Designing a minibinder against a ProQ/FINO family protein

Consider a phenylalanine on one of the target's helices, a flat, greasy ring with positively charged arginines close by. It belongs to a ProQ/FINO family protein from Serratia ficaria, and our binder is a helical miniprotein of 71 residues. Every structure and outcome here is a model's prediction, and none has been checked by experiment.

The target sequence, which may be one domain of the protein: MPENLSSADVVVATPDTAKPARNKKQRRTARSWANVDKVATVFPLLWPDADARQFRPVKNGIHADVSAWIAANPQAGLSEEEWKQSVRFLVSRLEYLRTVTAGTPRVDLSGEPAGTVTASEENHARRNIAAIRARFVKKPRSPEKDPSRRDTD

The starting binder: SSYLTKSEFFYMMFRILERMIKNGASYEELKSVFNRLIEIFLANGYDEDEQEDDFFDMWDLIKEEFEEARQ

The two are predicted to dock like this:
């Protein structure tokens, strides 16, 4: 039911094209990835392939390790806020969720094995992936087109 | 004036791209169409707060599906 899809304008898709962000929303996503890249630079053994957007699931309890590290390294230039924003962003991404499979070793800040992804954790990650996909594959119900909500005609 | 809801637009975008994969479209054709659909979406004035994450997720799912279809 598309209505004039013949527009010739080209829109830059930000994460897989390496082009400058075009608007405020794209700039926020770019900053979130920059924070992830900064974390990967500060802890180079945690996610050695972060530049290729390849990640590994992290140790349960890693937040405490990072907090202690930041307190011991105040001149390193990594803040608690940058770490928290990076993790909040990354764990919701498909690039990370796909790594959360049962039996996969979790890694600590030194890249050493520190626990293993459980079947329950994999099931949770799979549900999150399915929820992401469902936003696109399920035919939406039409209550959002209710005229009584005073949308423009 | 006619329009689609945000959810209907995402559904249409995903269906179009999946159909293109099934019909043997190249990666560059998929990328070109994806970018055009994003521009149409933004021209309809939808709220931008969630759209970057949704577009990244949609493209990532489409790339995976494209690669699977080529194997």
């Amino acid at each position: 039911m598309p209505e004039n899809l013949s527009s010739a304008d080209v829109v830059v898709a930000t994460p897989d094209t390496a082009k400058p962000a075009r608007n405020k929303k794209q700039r926020r996503t770019a900053r979130s990835w920059a924070n992830v890249d900064k974390v990967a630079t500060v802890f180079p053994l945690l996610w050695p392939d972060a530049d290729a957007r390849q990640f590994r699931p992290v140790k349960n309890g890693i937040h405490a390790d990072v907090s202690a590290w930041i307190a011991a390294n105040p001149q390193a230039g990594l803040s608690e806020e940058e770490w928290k924003q990076s993790v909040r962003f990354l764990v919701s991404r498909l690039e990370y969720l796909r790594t959360v499979t049962a039996g996969t070793p979790r890694v600590d800040l030194s890249g050493e094995p520190a626990g293993t992804v459980t079947a329950s954790e994999e099931n949770h990650a799979r549900r999150n992936i399915a929820a992401i996909r469902a936003r696109f594959v399920k035919k939406p119900r039409s209550p959002e087109k209710d005229p009584s909500r005073r949308d423009t005609d | 004036s006619s329009y689609l809801t945000k959810s209907e637009f995402f559904y249409m975008m995903f269906r179009i791209l999946e159909r293109m994969i099934k019909n043997g479209a190249s990666y560059e054709e998929l990328k070109s169409v994806f970018n055009r659909l994003i521009e149409i979406f933004l021209a309809n004035g939808y709220d931008e707060d969630e759209q970057e994450d949704d577009f990244f997720d949609m493209w990532d799912l489409i790339k995976e599906e494209f690669e699977e279809a080529r194997q």

That phenylalanine is target F136. At the start, the binder surrounds it with F10 and F14 from its first helix and D54, D57, M58 and L61 from its third. Acidic side chains on that third helix pair with target R93, R98, R133 and R135. Each step makes one change to the working design, the best so far, and is judged against it.

Step 1. The change is E64D, and predicted binding is essentially unchanged. Binder E64, on the third helix, forms a salt bridge with target R98. Aspartate, one carbon shorter, keeps the bridge and also rests against the arginine. The binder moves, and its E52 loses a hydrogen bond to target T29. Either acid seems able to reach R98, and we keep E64.

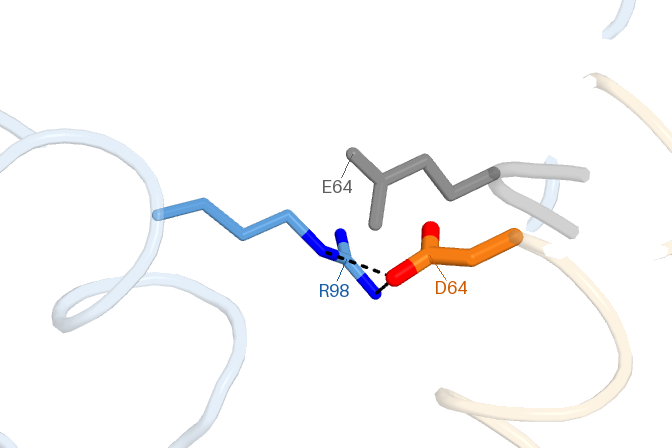
E64D beside target R98, with the old side chain in gray, the new one in orange and target residues in blue. Dashes in these pictures mark polar contacts in a single prediction; a bond that most other predictions lack is treated as absent in the text.

Step 2. With L37F, on the second helix, the design ranks about the same. Neither leucine nor phenylalanine makes lasting contact with the target. The pose adjusts, so that binder E52 and F56 let go of target T29 while binder D53 forms a hydrogen bond to it. This exchange brings no net gain, and L37 stays.

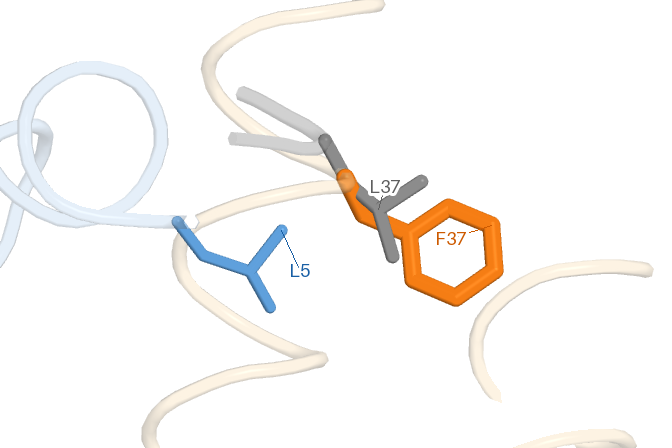
L37F, shown with target L5.

Step 3. T5V leaves the ranking about where it was. Binder T5 lies in the loop before the first helix and has no stable partner on the target. With valine, which replaces a hydroxyl with a methyl group, the model cannot place the binder reliably, so we have no new contacts to interpret. We keep threonine.

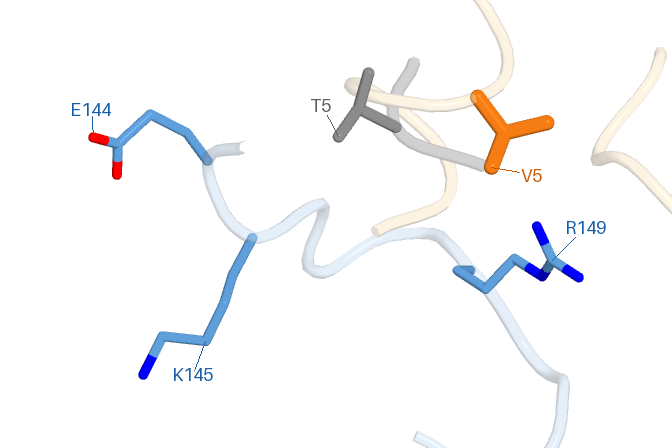
T5V, shown with target E144, K145 and R149.

Step 4. Next is D57G, and the modelled interaction gets weaker. Binder D57, on the third helix, forms salt bridges with target R93 and R135 and lies against L94, I132 and F136. The glycine version has no trustworthy pose, so the reason is an inference: glycine offers no side chain to fill this space, and it also tends to loosen a helix. D57 remains.

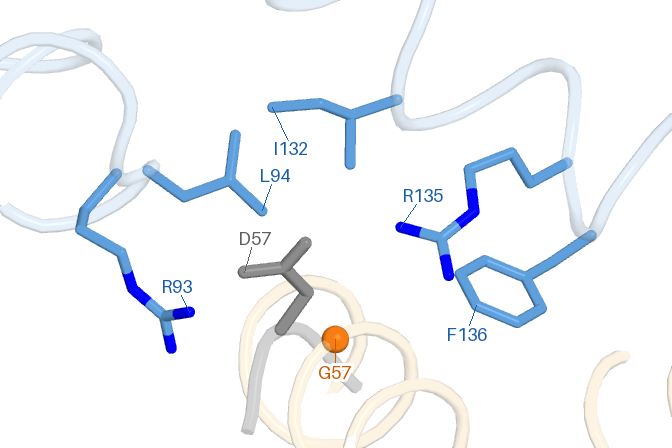
D57G among target R93, L94, I132, R135 and F136.

Step 5. F14I makes the design less likely to bind, by the model. From the first helix, binder F14 presses against target F136 and V137. With isoleucine, the binder's placement becomes uncertain. Isoleucine is hydrophobic too, but it is smaller and branches near the backbone, so it probably cannot cover the same surface as a flat ring. We keep F14.

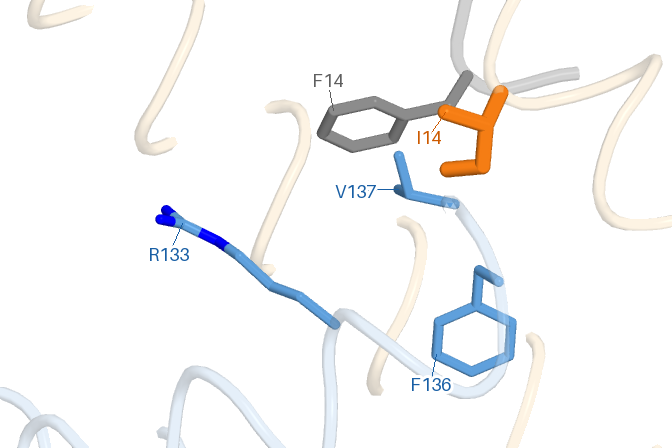
F14I near target R133, F136 and V137.

Step 6. At the binder's very tip, S1H makes no real difference to predicted binding. Serine has no consistent contact, and histidine, in a shifted pose, only grazes target T152. A passing touch between chain ends would be expected to add little, and S1 stays.

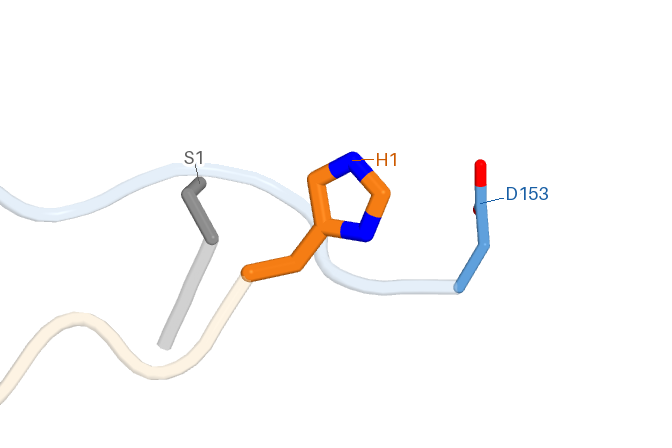
S1H, shown with target D153.

Step 7. E8K reverses a charge on the first helix, and the design ranks much as before. Glutamate and lysine both lean on target P140, while the binder moves and its E52 loses the hydrogen bond to target T29. Proline has no charge to match, which may explain why either sign will do. We stay with E8.

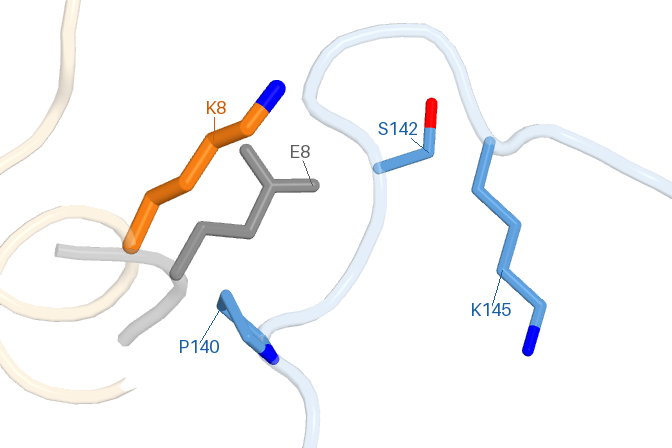
E8K beside target P140, S142 and K145.

Step 8. With L61F, predicted binding is greatly improved. On the third helix, binder L61 touches target L94, R133 and F136. Phenylalanine keeps those neighbors and also reaches I129 and I132, so the larger ring appears to fill a hydrophobic hollow that leucine only partly occupies. As the pose resettles, binder D60 also stops sitting close to the like charge of target E95, which may help. F61 enters the working design.

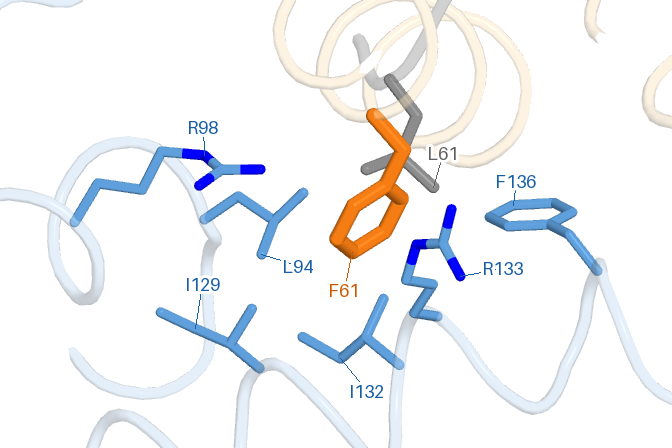
L61F among target L94, R98, I129, I132, R133 and F136.

Step 9. D57Y leaves the modelled interaction about as strong as before. In the current pose, binder D57 pairs with target R93, touches L94, I132 and F136, and sits near negatively charged E95. Tyrosine, with some movement of the binder, keeps the hydrophobic contacts, lies along R93, and hydrogen-bonds to both R93 and the backbone of L94. The salt bridge goes, but so does the like-charge pairing. Taken with glycine, this suggests that the position needs a side chain that engages these neighbors, though not necessarily a charged one. We keep D57.

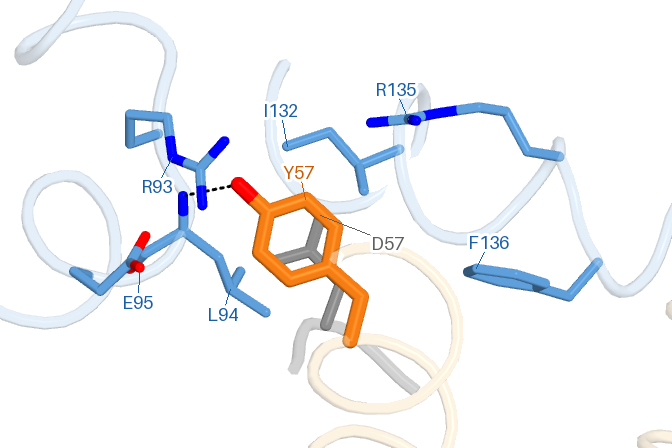
D57Y among target R93, L94, E95, I132, R135 and F136.

Step 10. Now D60F, and the modelled interaction gets stronger. Binder D60, on the third helix, rests on target L94 and R98 and forms a salt bridge with the latter. Phenylalanine keeps both neighbors without that bridge. In the adjusted pose, binder E64 also loses its bridge to R98, while binder I38 meets target V12. A ring suits both a leucine and the long, flat-ended side chain of an arginine, and that fit plausibly outweighs the lost charge pairs. We carry F60 forward.

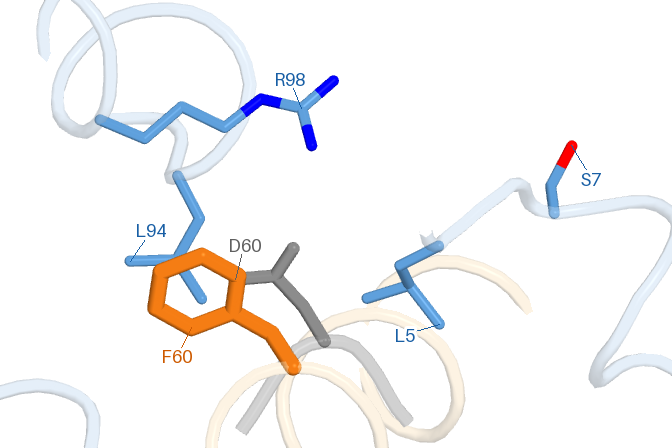
D60F with target L5, S7, L94 and R98.

Step 11. With E8Q, predicted binding holds steady. Neutral glutamine sits against target P140 just as glutamate does, and elsewhere binder E67 picks up a contact with target P2. Negative, positive and neutral side chains have now fared alike at this position, so its charge seems unimportant. E8 stays.

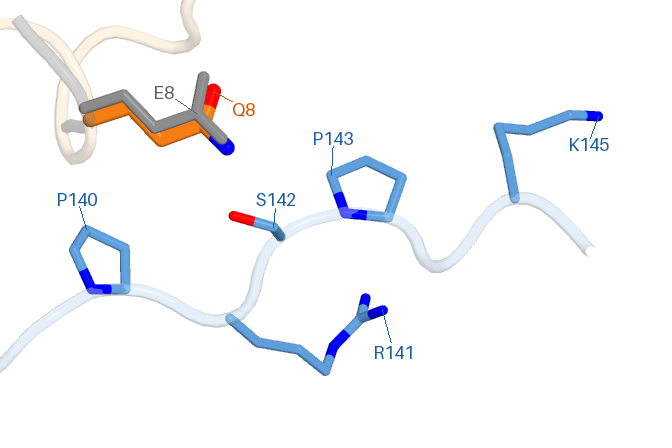
E8Q alongside target P140, R141, S142, P143 and K145.

Step 12. The change is E65D, and the design ranks better. Both acids form a salt bridge from the third helix to target R133, and elsewhere binder D53 gains one with target R53. The shorter aspartate may hold its partner with less freedom to move, or the new distant bridge may contribute, but the contacts do not settle the cause. D65 joins the working design.

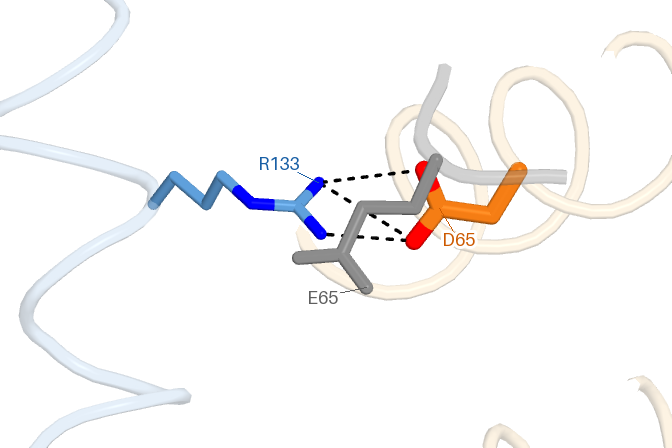
E65D beside target R133.

Step 13. With D53L, predicted binding is sharply reduced. Binder D53, early in the third helix, hydrogen-bonds to target W33 and forms salt bridges with R53 and R93, although E95 is close by. Leucine can make none of these bonds, and in a shifted pose it lies against R135 and F136 instead. Binder D57 loses its hold on target R93 and I132, while binder D54 takes over the R93 bridge and comes near E95. The aspartate seems to anchor this end of the helix in a polar patch, and we keep it.

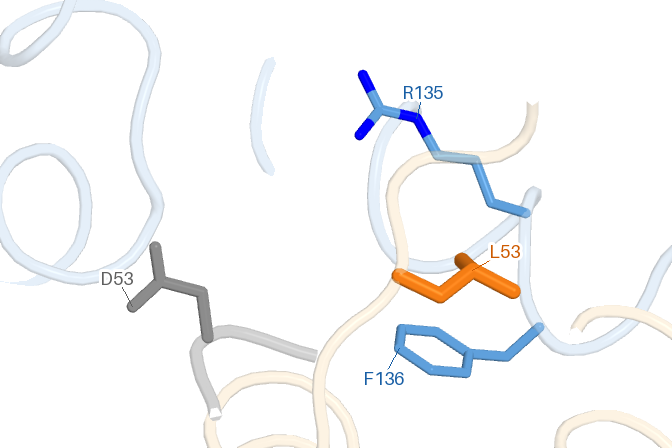
D53L with target R135 and F136, the old binder laid onto the new pose.

Step 14. N35K, on the second helix, leaves the design about as likely to bind, by the model. Asparagine just brushes target V10 and V11, whereas lysine settles against L5. As the pose moves, binder K63 loses its own contact with that leucine, and binder D53 loses its bridge to target R53. Gains and losses may cancel, and that bridge alone does not look decisive. N35 remains.

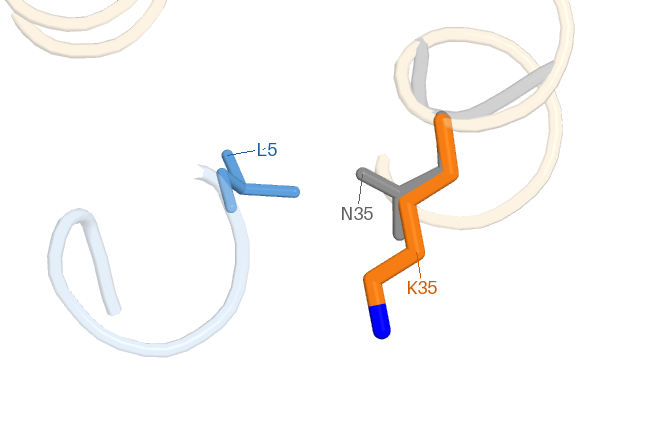
N35K with target L5, the old binder laid onto the new pose.

Step 15. R15Q has no appreciable effect on the ranking. Binder R15, on the first helix, makes no persistent contact, and glutamine only skims target V137. The position seems too peripheral for this swap to matter, so we keep arginine.

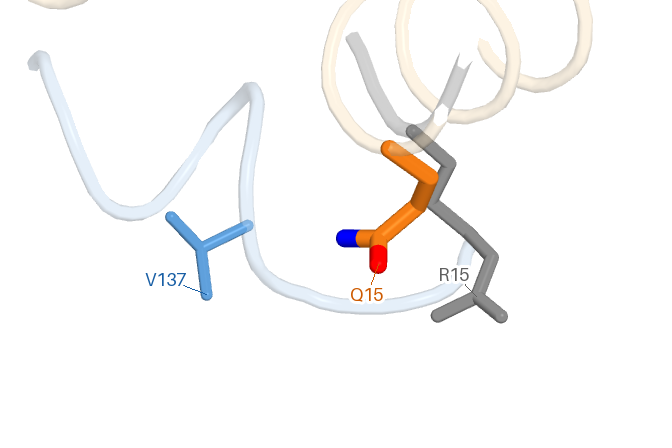
R15Q near target V137.

Step 16. With F10A, the modelled interaction gets much weaker. Binder F10, on the first helix, meets target F136 ring to ring, and alanine's methyl group no longer holds any contact with the target. The bridge from binder D53 to target R53 also disappears, but step 14 lost that with little effect. The missing aromatic contact is the likelier cause, perhaps together with poorer packing inside the binder. F10 stays.

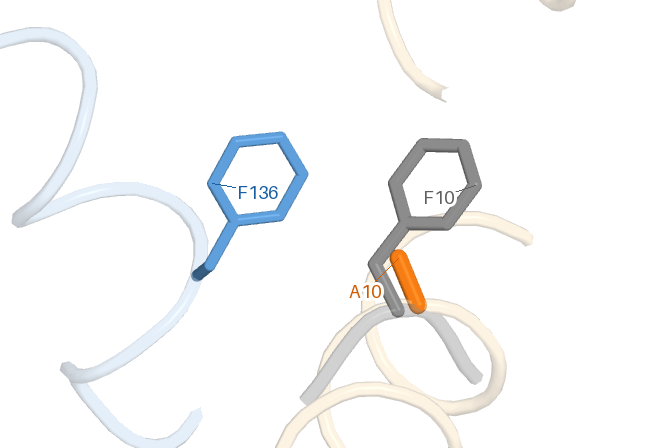
F10A beside target F136.

Step 17. The change is D65F, and the design ranks worse. Aspartate pairs with target R133, whereas phenylalanine finds no lasting partner. At position 60 a ring has a leucine and an arginine to lie on, but here it apparently gives up a salt bridge for nothing. We keep D65.

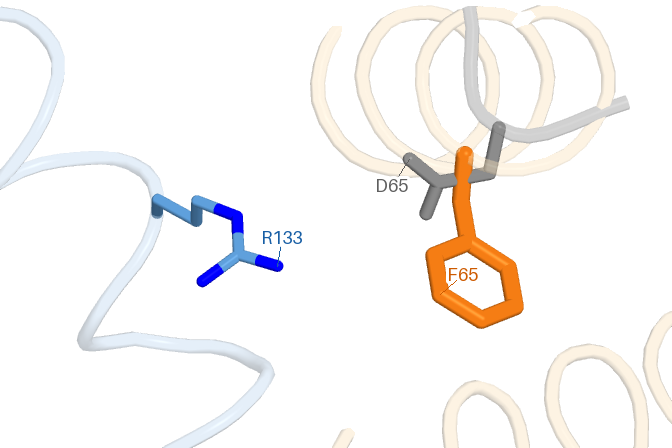
D65F near target R133.

The best design overall carries L61F, D60F and E65D. It ranks far better than the start, and the model is confident of its interface.

The final sequence: SSYLTKSEFFYMMFRILERMIKNGASYEELKSVFNRLIEIFLANGYDEDEQEDDFFDMWFFIKEDFEEARQ

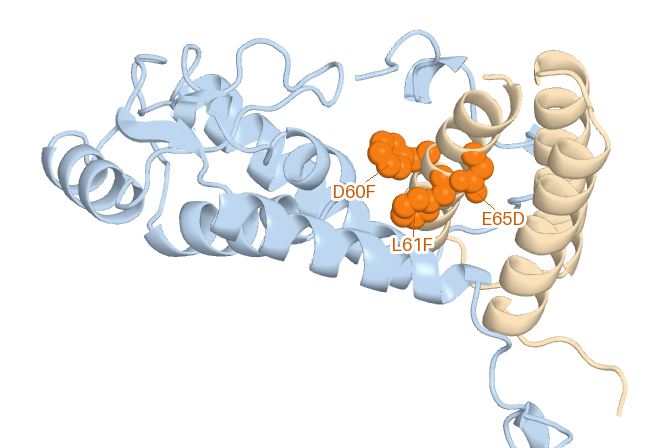
The whole final complex, with the target in pale blue, the binder in pale orange and the side chains that differ from the start as orange spheres.

So what does this target want? The predictions favor aromatic rings around its F136 and the neighboring hydrophobic surface. Binder F10 and F14 cover F136 from the first helix. From the third, F61 reaches in among target L94, I129, I132 and F136, and F60 lies over L94 and R98.

Around that center, they favor well-placed acids: binder D53 facing target W33, R53 and R93, and an acid at binder position 65 facing target R133, preferably aspartate. Binder position 57 accepts aspartate or tyrosine, both of which engage target R93 and the hydrophobic residues beside it. The final model also has binder Y11 along target V137 to P140, and the second and third helices against the target's N-terminal stretch, though no step changes Y11 and those N-terminal contacts are little tested.

The predictions argue against shrinking the rings at binder positions 10 and 14, putting glycine at 57, or trading the acids at 53 and 65 for hydrophobic side chains. The swaps tried at 1, 5, 8, 15, 35, 37 and 64 matter little. A ring is favored where the target offers hydrophobic surface to cover, and an acid where the partners are mainly charged or polar.